Student: The target is soluble aldose sugar dehydrogenase yliI from Exiguobacterium.

Target sequence: MKRWILLLSLVFVAGCASEPTEDAVQEETPVEEAPEQTEEEGGQTDESTEARLSIGTSEALAGQLDVPWSIARTEDGWLVSERGGTIAVIGADGNVDRQPVELTEDVLEIGEGGLLGLALTDDFDTSRQLYAYHTYGTPGDVKNRVVELTWDGERFEETSIVLEDIPGAQFHNGGRLLLDDDMLWVTTGDALVPDLAQDNTSLAGKILAVPLSGEGEPVDWIYSSGHRNPQGLALVDGVLYASEHGASGHDEVNIIERGNNYGWPLIEAEETGDGLETPWFEVGSTSWAPSGIIADEDYVYMATLRGNRLVALERETREVTAIVEDKGRIRDVWLEGDRLYYITNNTDGRGNPGSEDDQLYSVTIR

Starting binder: MEEFARELREFFGRVEDEAEEKGEELDLDYVVELNEEAGILTVWIAVEDKEQFDEIEREVREVFERVRRYLEENR

Computed backbone of the complex, before any changes:
């Protein structure tokens, strides 16, 4: 398949326009932790309500993030990758310290590519080690790779290359990381060459299971094939879920099993074919563009971009509950206890950002 | 200039909405970036269908022409 691609640029002299300045002041910092300190003390009707959600109000924890892509939770706060090649270090007080990432191949911010997924080691708070997925190369030869970084408190530095030469493009780079014990799960997109998703000599259009030992060759790490642009991974009770963008609506969440083929570009949505898997959950003809996901025993929580919402998908029934619908595009989500944490992505070139965008929020769900 | 970038993003959103409403297939990727410090407006588009690409390209180029005229009139 061939894609028709346009790049159109117009260069202008900054500040040459004589337009009236927007009177929306730029440094109003109505920094107010709402004194919303009323925690709901729930009644004690215990049984059938254990899985039921009780959605609170979103609270902004940090703002003015620059195309944030992946959330990682630390003991003292948060790390958030920013597509342009920095990591925002966010403290408990909401202070954002945007730190450089020193790499042997520079981050290439192109289309939707750039610095994407992060995954912390289990002992990050002492080891200061993490993994990052990033786009690199040139506009005519776009690639992705996974590196190990070490953080010294002021900058992140590449300490090893885990995987390189993943096919990339301006769009469909995948880039979600999930670390479980000594296995690093990696999503890759079809790199705008759909047929690669069916080609098991290519790392494009795959879910990879990468052993941290490094044993094997990259193609041996292909866990599943037939993926277009998977951007979310969640593992719970031994079940691996992946969220993925469809070509014409029909975004989906799949349960991922070794050796399975999820059909792209041969089938979409509810179509079937010999040896091809159909989705666990499918949005339908409407496009939500799901990105980050996380799961607990009862739900898969899914951030959506074009869908402008954060939802919960019940694992037994696949019923949808809206959690957030008023913050625009949502890129990634994290779960801790009875709270979800999420980042908006209104600055990604498809949204219309407000003056505080993008933001890290929390919302109570139980 | 922010107004033009917003117009382009809203245009792409309408293209997606209209395709969904009509049940038409549309495989569209896009990014609209405005870097005011560098003085650059950039649009990336990828579309599978040539006829849809040609229509979208025409509309984007019309917006770019209006941007050029705006910049000339406000030198």
């Amino acid at each position: 398949m061939k894609r028709w691609i346009l790049l159109l640029s117009l260069v202008f002299v900054a500040g040459c326009a004589s337009e009236p300045t927007e009177d929306a002041v730029q440094e109003e910092t109505p920094v107010e932790e709402a004194p919303e300190q009323t925690e709901e003390e729930g009644g004690q009707t215990d049984e059938s309500t254990e899985a039921r959600l009780s959605i609170g109000t979103s609270e902004a924890l940090a703002g003015q993030l620059d195309v944030p892509w992946s959330i990682a939770r630390t003991e003292d706060g948060w790390l958030v990758s920013e597509r342009g090649g920095t990591i925002a270090v966010i403290g408990a007080d909401g202070n954002v310290d945007r730190q450089p990432v020193e790499l042997t191949e520079d981050v290439l911010e192109i289309g939707e590519g750039g610095l994407l997924g992060l995954a912390l080691t289990d002992d990050f708070d002492t080891s200061r080690q993490l993994y990052a997925y990033h786009t690199y190369g040139t506009p005519g030869d776009v690639k992705n790779r996974v590196v190990e970084l070490t953080w010294d408190g002021e900058r992140f530095e590449e300490t090893s290359i885990v995987l390189e030469d993943i096919p990339g493009a301006q769009f469909h780079n995948g880039g979600r990381l999930l670390l479980d014990d000594d296995m690093l799960w990696v999503t890759t997109g079809d790199a705008l060459v759909p047929d690669l998703a069916q080609d098991n000599t290519s790392l494009a259009g795959k879910i990879l299971a990468v052993p941290l030992s490094g044993e094997g060759e990259p193609v041996d790490w292909i866990y599943s094939s037939g993926h277009r642009n998977p951007q979310g991974l969640a593992l719970v009770d031994g079940v691996l879920y992946a969220s993925e963008h469809g070509a014409s609506g029909h975004d989906e969440v799949n349960i991922i099993e070794r050796g399975n083929n999820y059909g792209w570009p041969l089938i979409e949505a509810e179509e079937t074919g010999d040896g091809l898997e159909t989705p666990w959950f499918e949005v339908g003809s409407t496009s939500w563009a799901p990105s980050g996901i996380i799961a607990d025993e009862d739900y898969v929580y899914m951030a959506t971009l074009r869908g402008n919402r954060l939802v919960a998908l019940e694992r037994e029934t696949r019923e949808v509950t809206a959690i957030v619908e008023d913050k625009g595009r949502i890129r990634d989500v994290w779960l801790e206890g009875d709270r979800l944490y999420y980042i908006t992505n209104n600055t990604d070139g498809r949204g219309n950002p407000g003056s505080e965008d993008d933001q890290l929020y929390s919302v109570t769900i139980r | 200039m922010e107004e033009f970038a917003r117009e382009l993003r809203e245009f792409f959103g309408r293209v997606e909405d209209e395709a969904e409403e009509k049940g038409e297939e549309l495989d569209l990727d896009y990014v609209v970036e405005l870097n005011e410090e560098a003085g650059i407006l950039t649009v990336w588009i990828a579309v599978e269908d040539k006829e849809q690409f040609d229509e979208i390209e025409r509309e984007v180029r019309e917006v770019f022409e209006r941007v050029r005229r705006y910049l000339e009139e406000n030198r």

Tutor: All structures and binding effects here are inferred by computation, not measured.

Student: What happens with V to L at position 47 and K to E at position 50?

Tutor: Predicted binding is stronger, and this mutant becomes the parent. Position 47 keeps its backbone hydrogen bond with target W4, and position 50 still rests against that tryptophan. These unchanged contacts don't explain the gain.

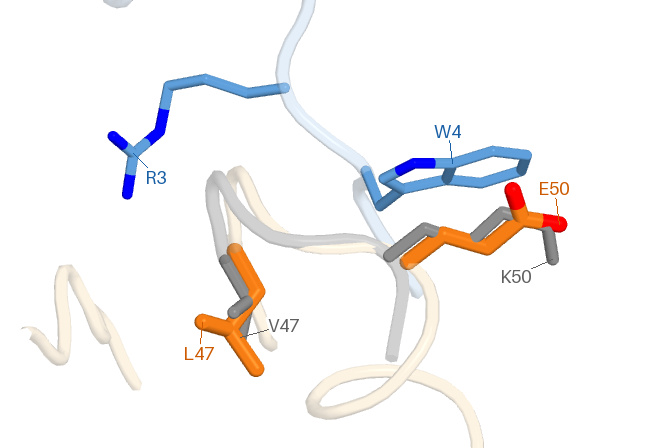
V to L at position 47 and K to E at position 50 near target R3 and W4, with old side chains gray, new ones orange and target residues blue. Throughout, dashed lines are the polar contacts of just the one model drawn; only those that persist from model to model count as bonds in the text.

Student: And W to H at position 44?

Tutor: Predicted binding is about the same, so the parent stays. On the binder's second strand, tryptophan touches target L7, I110, G111, Q170 and F171. In a shifted pose, the smaller histidine gives up L7 and Q170 but hydrogen bonds to target S9, perhaps an even trade.

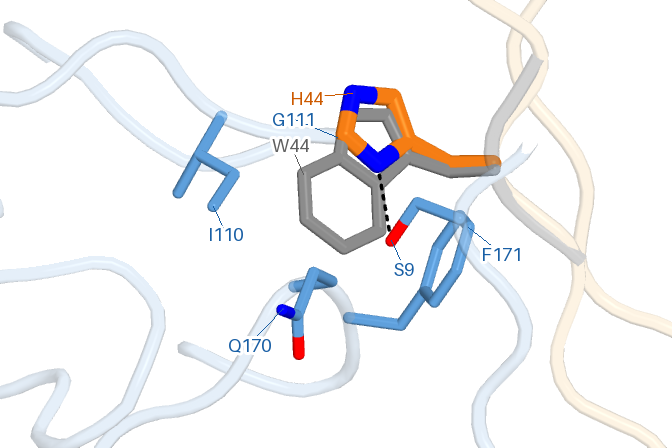
W to H at position 44 near target S9, I110, G111, Q170 and F171, with the old binder laid onto the new pose.

Student: What about G to Q at position 13, I to V at 45 and V to F at 63?

Tutor: Together they are predicted to strengthen binding and are carried forward. Glycine in the first helix hardly reaches the target, whereas glutamine hydrogen bonds to the backbone of target R350. Position 45 still pairs with target L6, and 63 has no lasting target contact. The new bond is a plausible cause, though it isn't isolated.

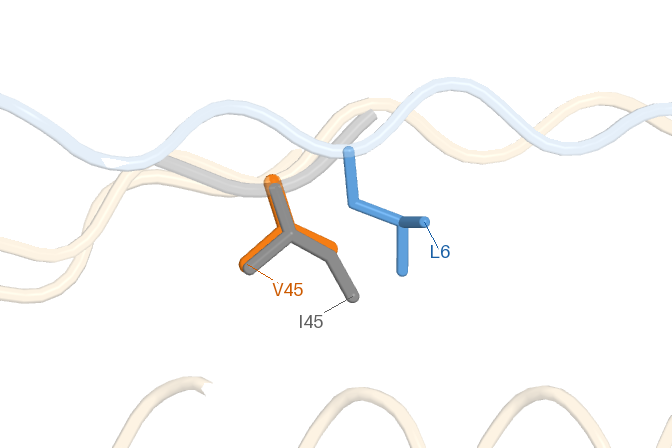
I to V at position 45 beside target L6.

Student: L to M at position 26, L to Y at 47 and E to D at 57?

Tutor: Predicted binding is weaker, so the parent stands. The backbone bonds from 26 to target S248 and from 47 to target W4 persist, as does the contact of 57 with target L6, leaving the loss unexplained.

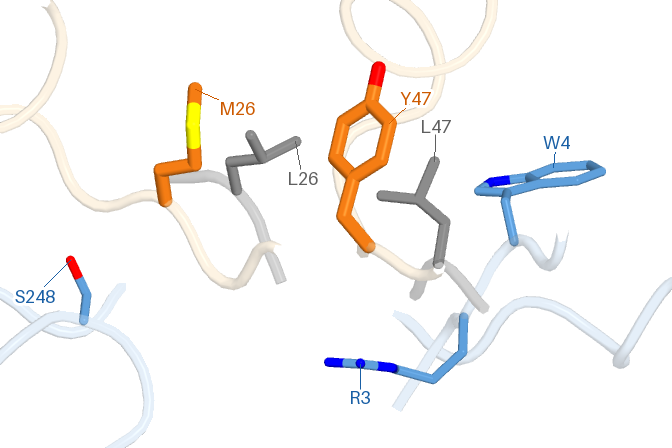
L to Y at position 47 and L to M at position 26, with target R3, W4 and S248.

Student: How do I to V at position 40 and F to L at 64 fare?

Tutor: Predicted binding is essentially unchanged, and neither is kept. Position 40 only grazes the target either way. In the second helix, phenylalanine 64 covers target L8, S9 and L10, while leucine reaches just L8. A salt bridge regained between binder E33 and target R83 may compensate.

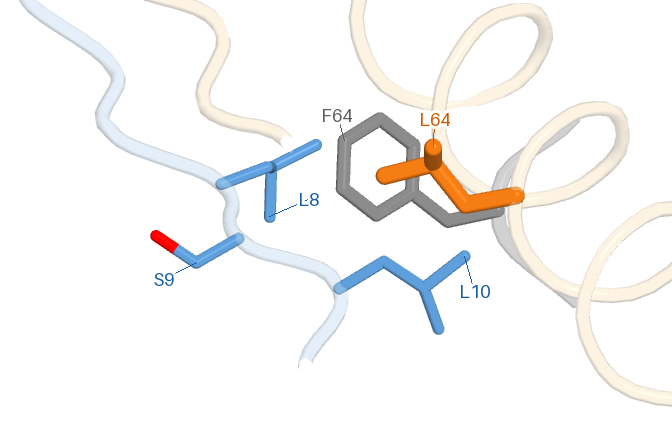
F to L at position 64 beside target L8, S9 and L10.

Student: V to G at position 31, W to D at 44 and L to W at 47?

Tutor: This mutant is predicted to weaken binding greatly and is dropped. Glycine loses valine's packing against target G111 and F171, and aspartate loses tryptophan's contacts with target L7, I110 and Q170. The pose shifts, with position 47 pairing with target V11 and V13 instead of W4. Stripping nonpolar cover from F171 may contribute.

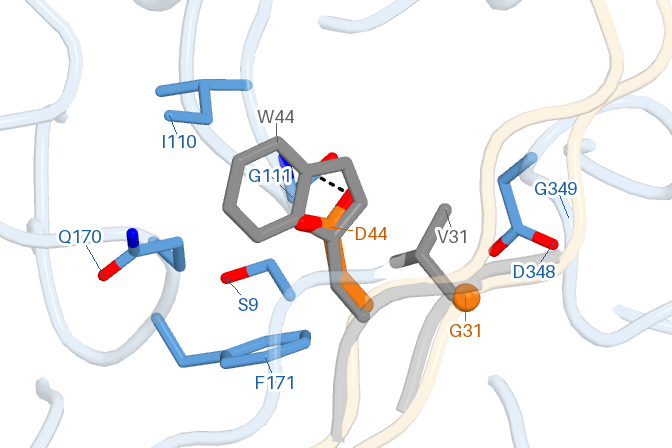
W to D at position 44 and V to G at position 31, around target I110, G111, Q170 and F171.

Student: What does E to K at position 33 do?

Tutor: It is predicted to strengthen binding, giving a new parent. Glutamate on the first strand sits near target E109, negative against negative. Lysine turns that likely repulsion into a salt bridge, and binder V31 gains contact with target E112. Here the credit belongs to one substitution.

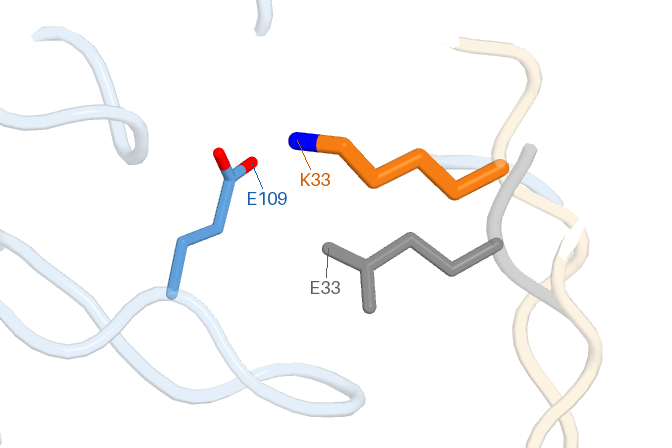
E to K at position 33 beside target E109.

Student: And V to L at position 32 with E to M at 50?

Tutor: Predicted binding is much weaker, so both are discarded. Position 32 keeps its backbone bond with target G349, and 50 still touches target W4. Elsewhere, binder R9 and L34 lose packing against target G349 and F12 respectively, but other contacts form, so the size of the loss is hard to explain.

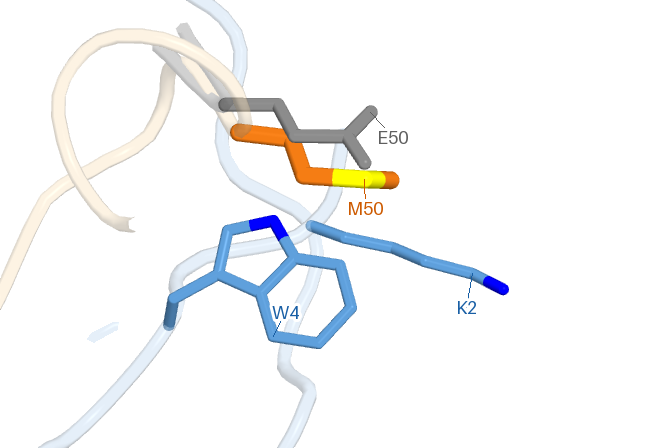
E to M at position 50 near target K2 and W4.

Student: L to V at position 28, Y to S at 30 and F to Y at 53?

Tutor: Predicted binding is far weaker, with no reliable placement for the mutant, and the parent remains. There, Y30 lies against target R350, F53 against target W4, I5 and L6, and L28 only brushes R350. Serine removes a ring and tyrosine adds a hydroxyl at a nonpolar patch; either could hurt.

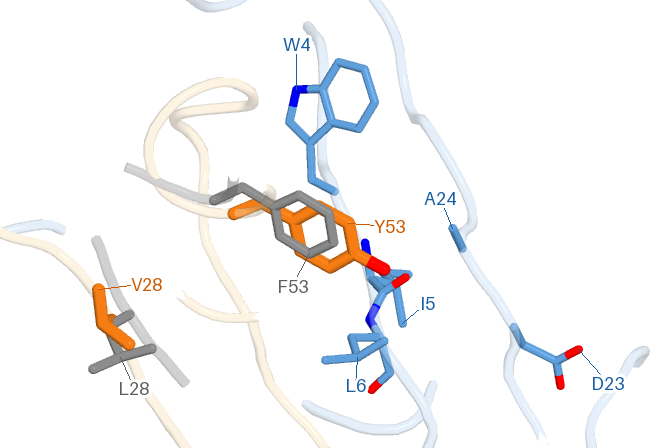
F to Y at position 53 and L to V at position 28, laid onto the parent's pose, with target W4, I5 and L6.

Student: What about R to H at position 9, Q to M at 13 and F to K at 64?

Tutor: They are predicted to weaken binding sharply and aren't kept. The pose is uncertain, so only the parent offers clues. Its R9 hydrogen bonds to target G351, and its Q13 to target R350 and N352. Histidine may fall short, methionine lacks glutamine's amide, and lysine would bring charge beside target L8 and L10.

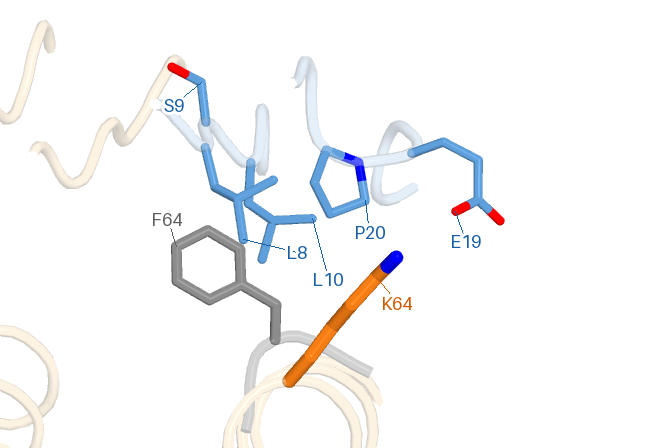
F to K at position 64, laid onto the parent's pose, near target L8, S9, L10, E19 and P20.

Student: Y to Q at position 30, V to E at 45 and E to Y at 57?

Tutor: Predicted binding is much weaker, without a dependable pose, so the parent holds. Its positions 45 and 57 both touch target L6. Glutamate at 45 might bury a charge against that leucine, while position 30 loses the ring that meets target R350.

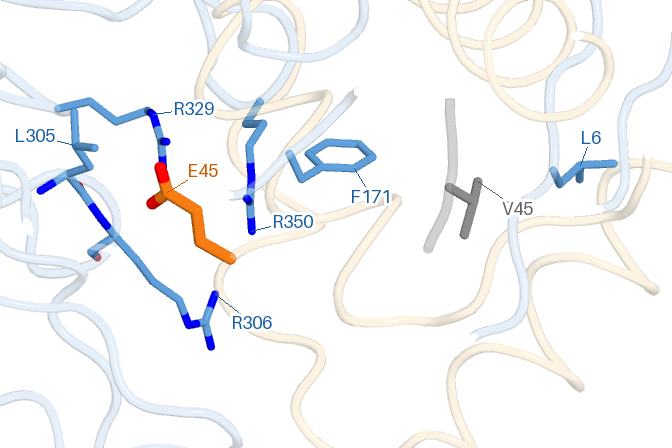
V to E at position 45, laid onto the parent's pose, with target L6, F171 and R350.

Student: How about E to Y at position 24 and Y to K at 30?

Tutor: The pair is predicted to weaken binding greatly and is set aside. No trustworthy pose emerges. In the parent, loop residue E24 merely skims target S248, so I suspect position 30, where lysine would put a positive charge beside target R350.

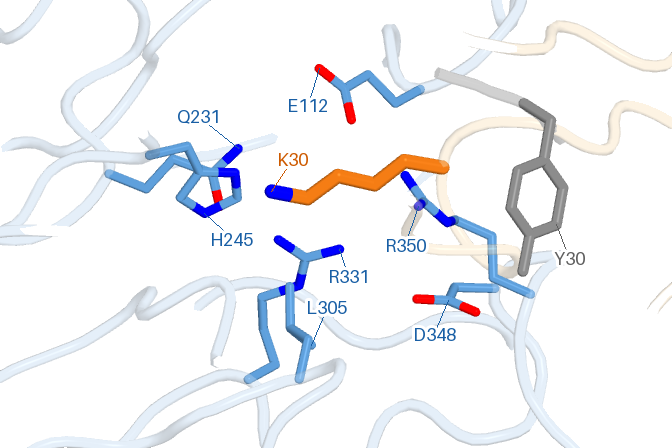
Y to K at position 30, laid onto the parent's pose, with target E112, D348 and R350.

Student: Q to R at position 13, I to F at 40 and V to Y at 43?

Tutor: Predicted binding is far weaker, the placement is unresolved, and nothing carries forward. The parent's V43 pairs with and packs against target L8, while I40 lightly touches target S9 through F12. Larger rings might crowd this strand pairing, and arginine might not reproduce glutamine's hydrogen bonds.

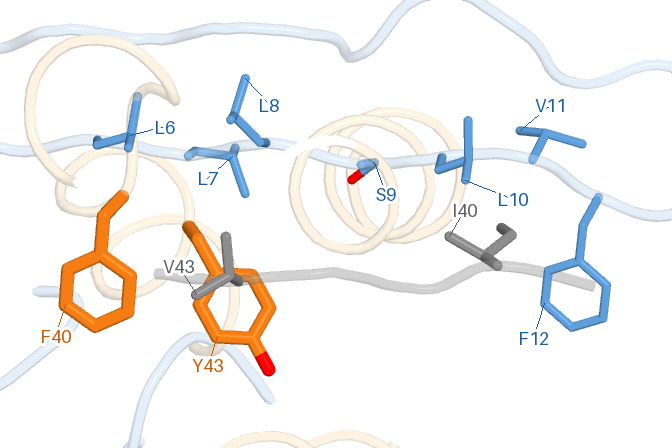
V to Y at position 43 and I to F at position 40, laid onto the parent's pose, along target L6 through F12.

Student: What does L to F at position 47 do?

Tutor: It is predicted to weaken binding, so leucine stays. The backbone bond with target W4 survives, and the contacts show no clear cause. The mutants with tyrosine or tryptophan here also lose ground, suggesting that aromatic bulk fits poorly.

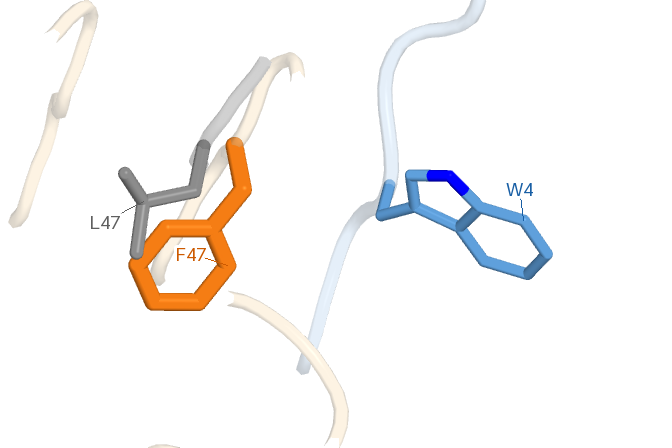
L to F at position 47 beside target W4.

Student: And E to K at position 16, with F to L at both 53 and 64?

Tutor: Predicted binding is much weaker, and the parent is retained. Lysine forfeits glutamate's salt bridges with target R306 and R350. Leucine 53 loses target I5, and leucine 64 touches only target L10. Since an earlier mutant tolerates leucine 64, the charge reversal or position 53 seems likelier to be responsible.

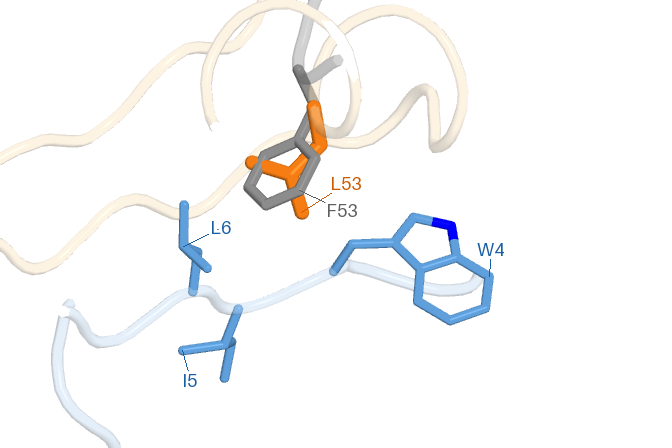
F to L at position 53 beside target W4, I5 and L6.

Student: Which design is best overall?

Tutor: The parent carrying Q13, K33, V45, L47, E50 and F63, whose predicted binding is far stronger than the starting binder's: MEEFARELREFFQRVEDEAEEKGEELDLDYVVKLNEEAGILTVWVALEDEEQFDEIEREVREFFERVRRYLEENR

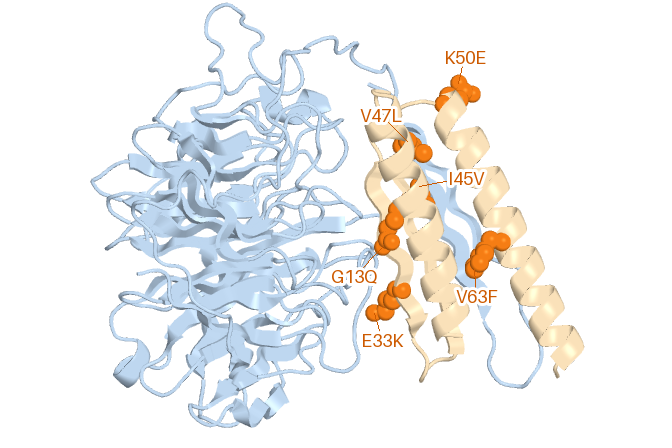
The final complex, with the target pale blue, the binder pale orange and side chains that differ from the start as orange spheres.

Student: So what does this target want from a binder?

Tutor: The predictions favor a binder strand, positions 39 to 47, paired with target W4 through F12. They favor aliphatic side chains at binder positions 43, 45 and 47, with nonpolar packing from 53 and 64 alongside. Binder V31 and a ring at 44 cover target G111 and F171.

They also favor complementary polar groups: lysine at 33 for target E109, the clearest single lesson; acids at 16, 17 and 20 for target R306; and hydrogen bond donors at 9 and 13 for the loop around target R350.

They disfavor aromatics at 47. Less certainly, because those substitutions come in groups, they disfavor replacing binder Y30, enlarging 43, making 16 positive, or placing charge at 44, 45 or 64.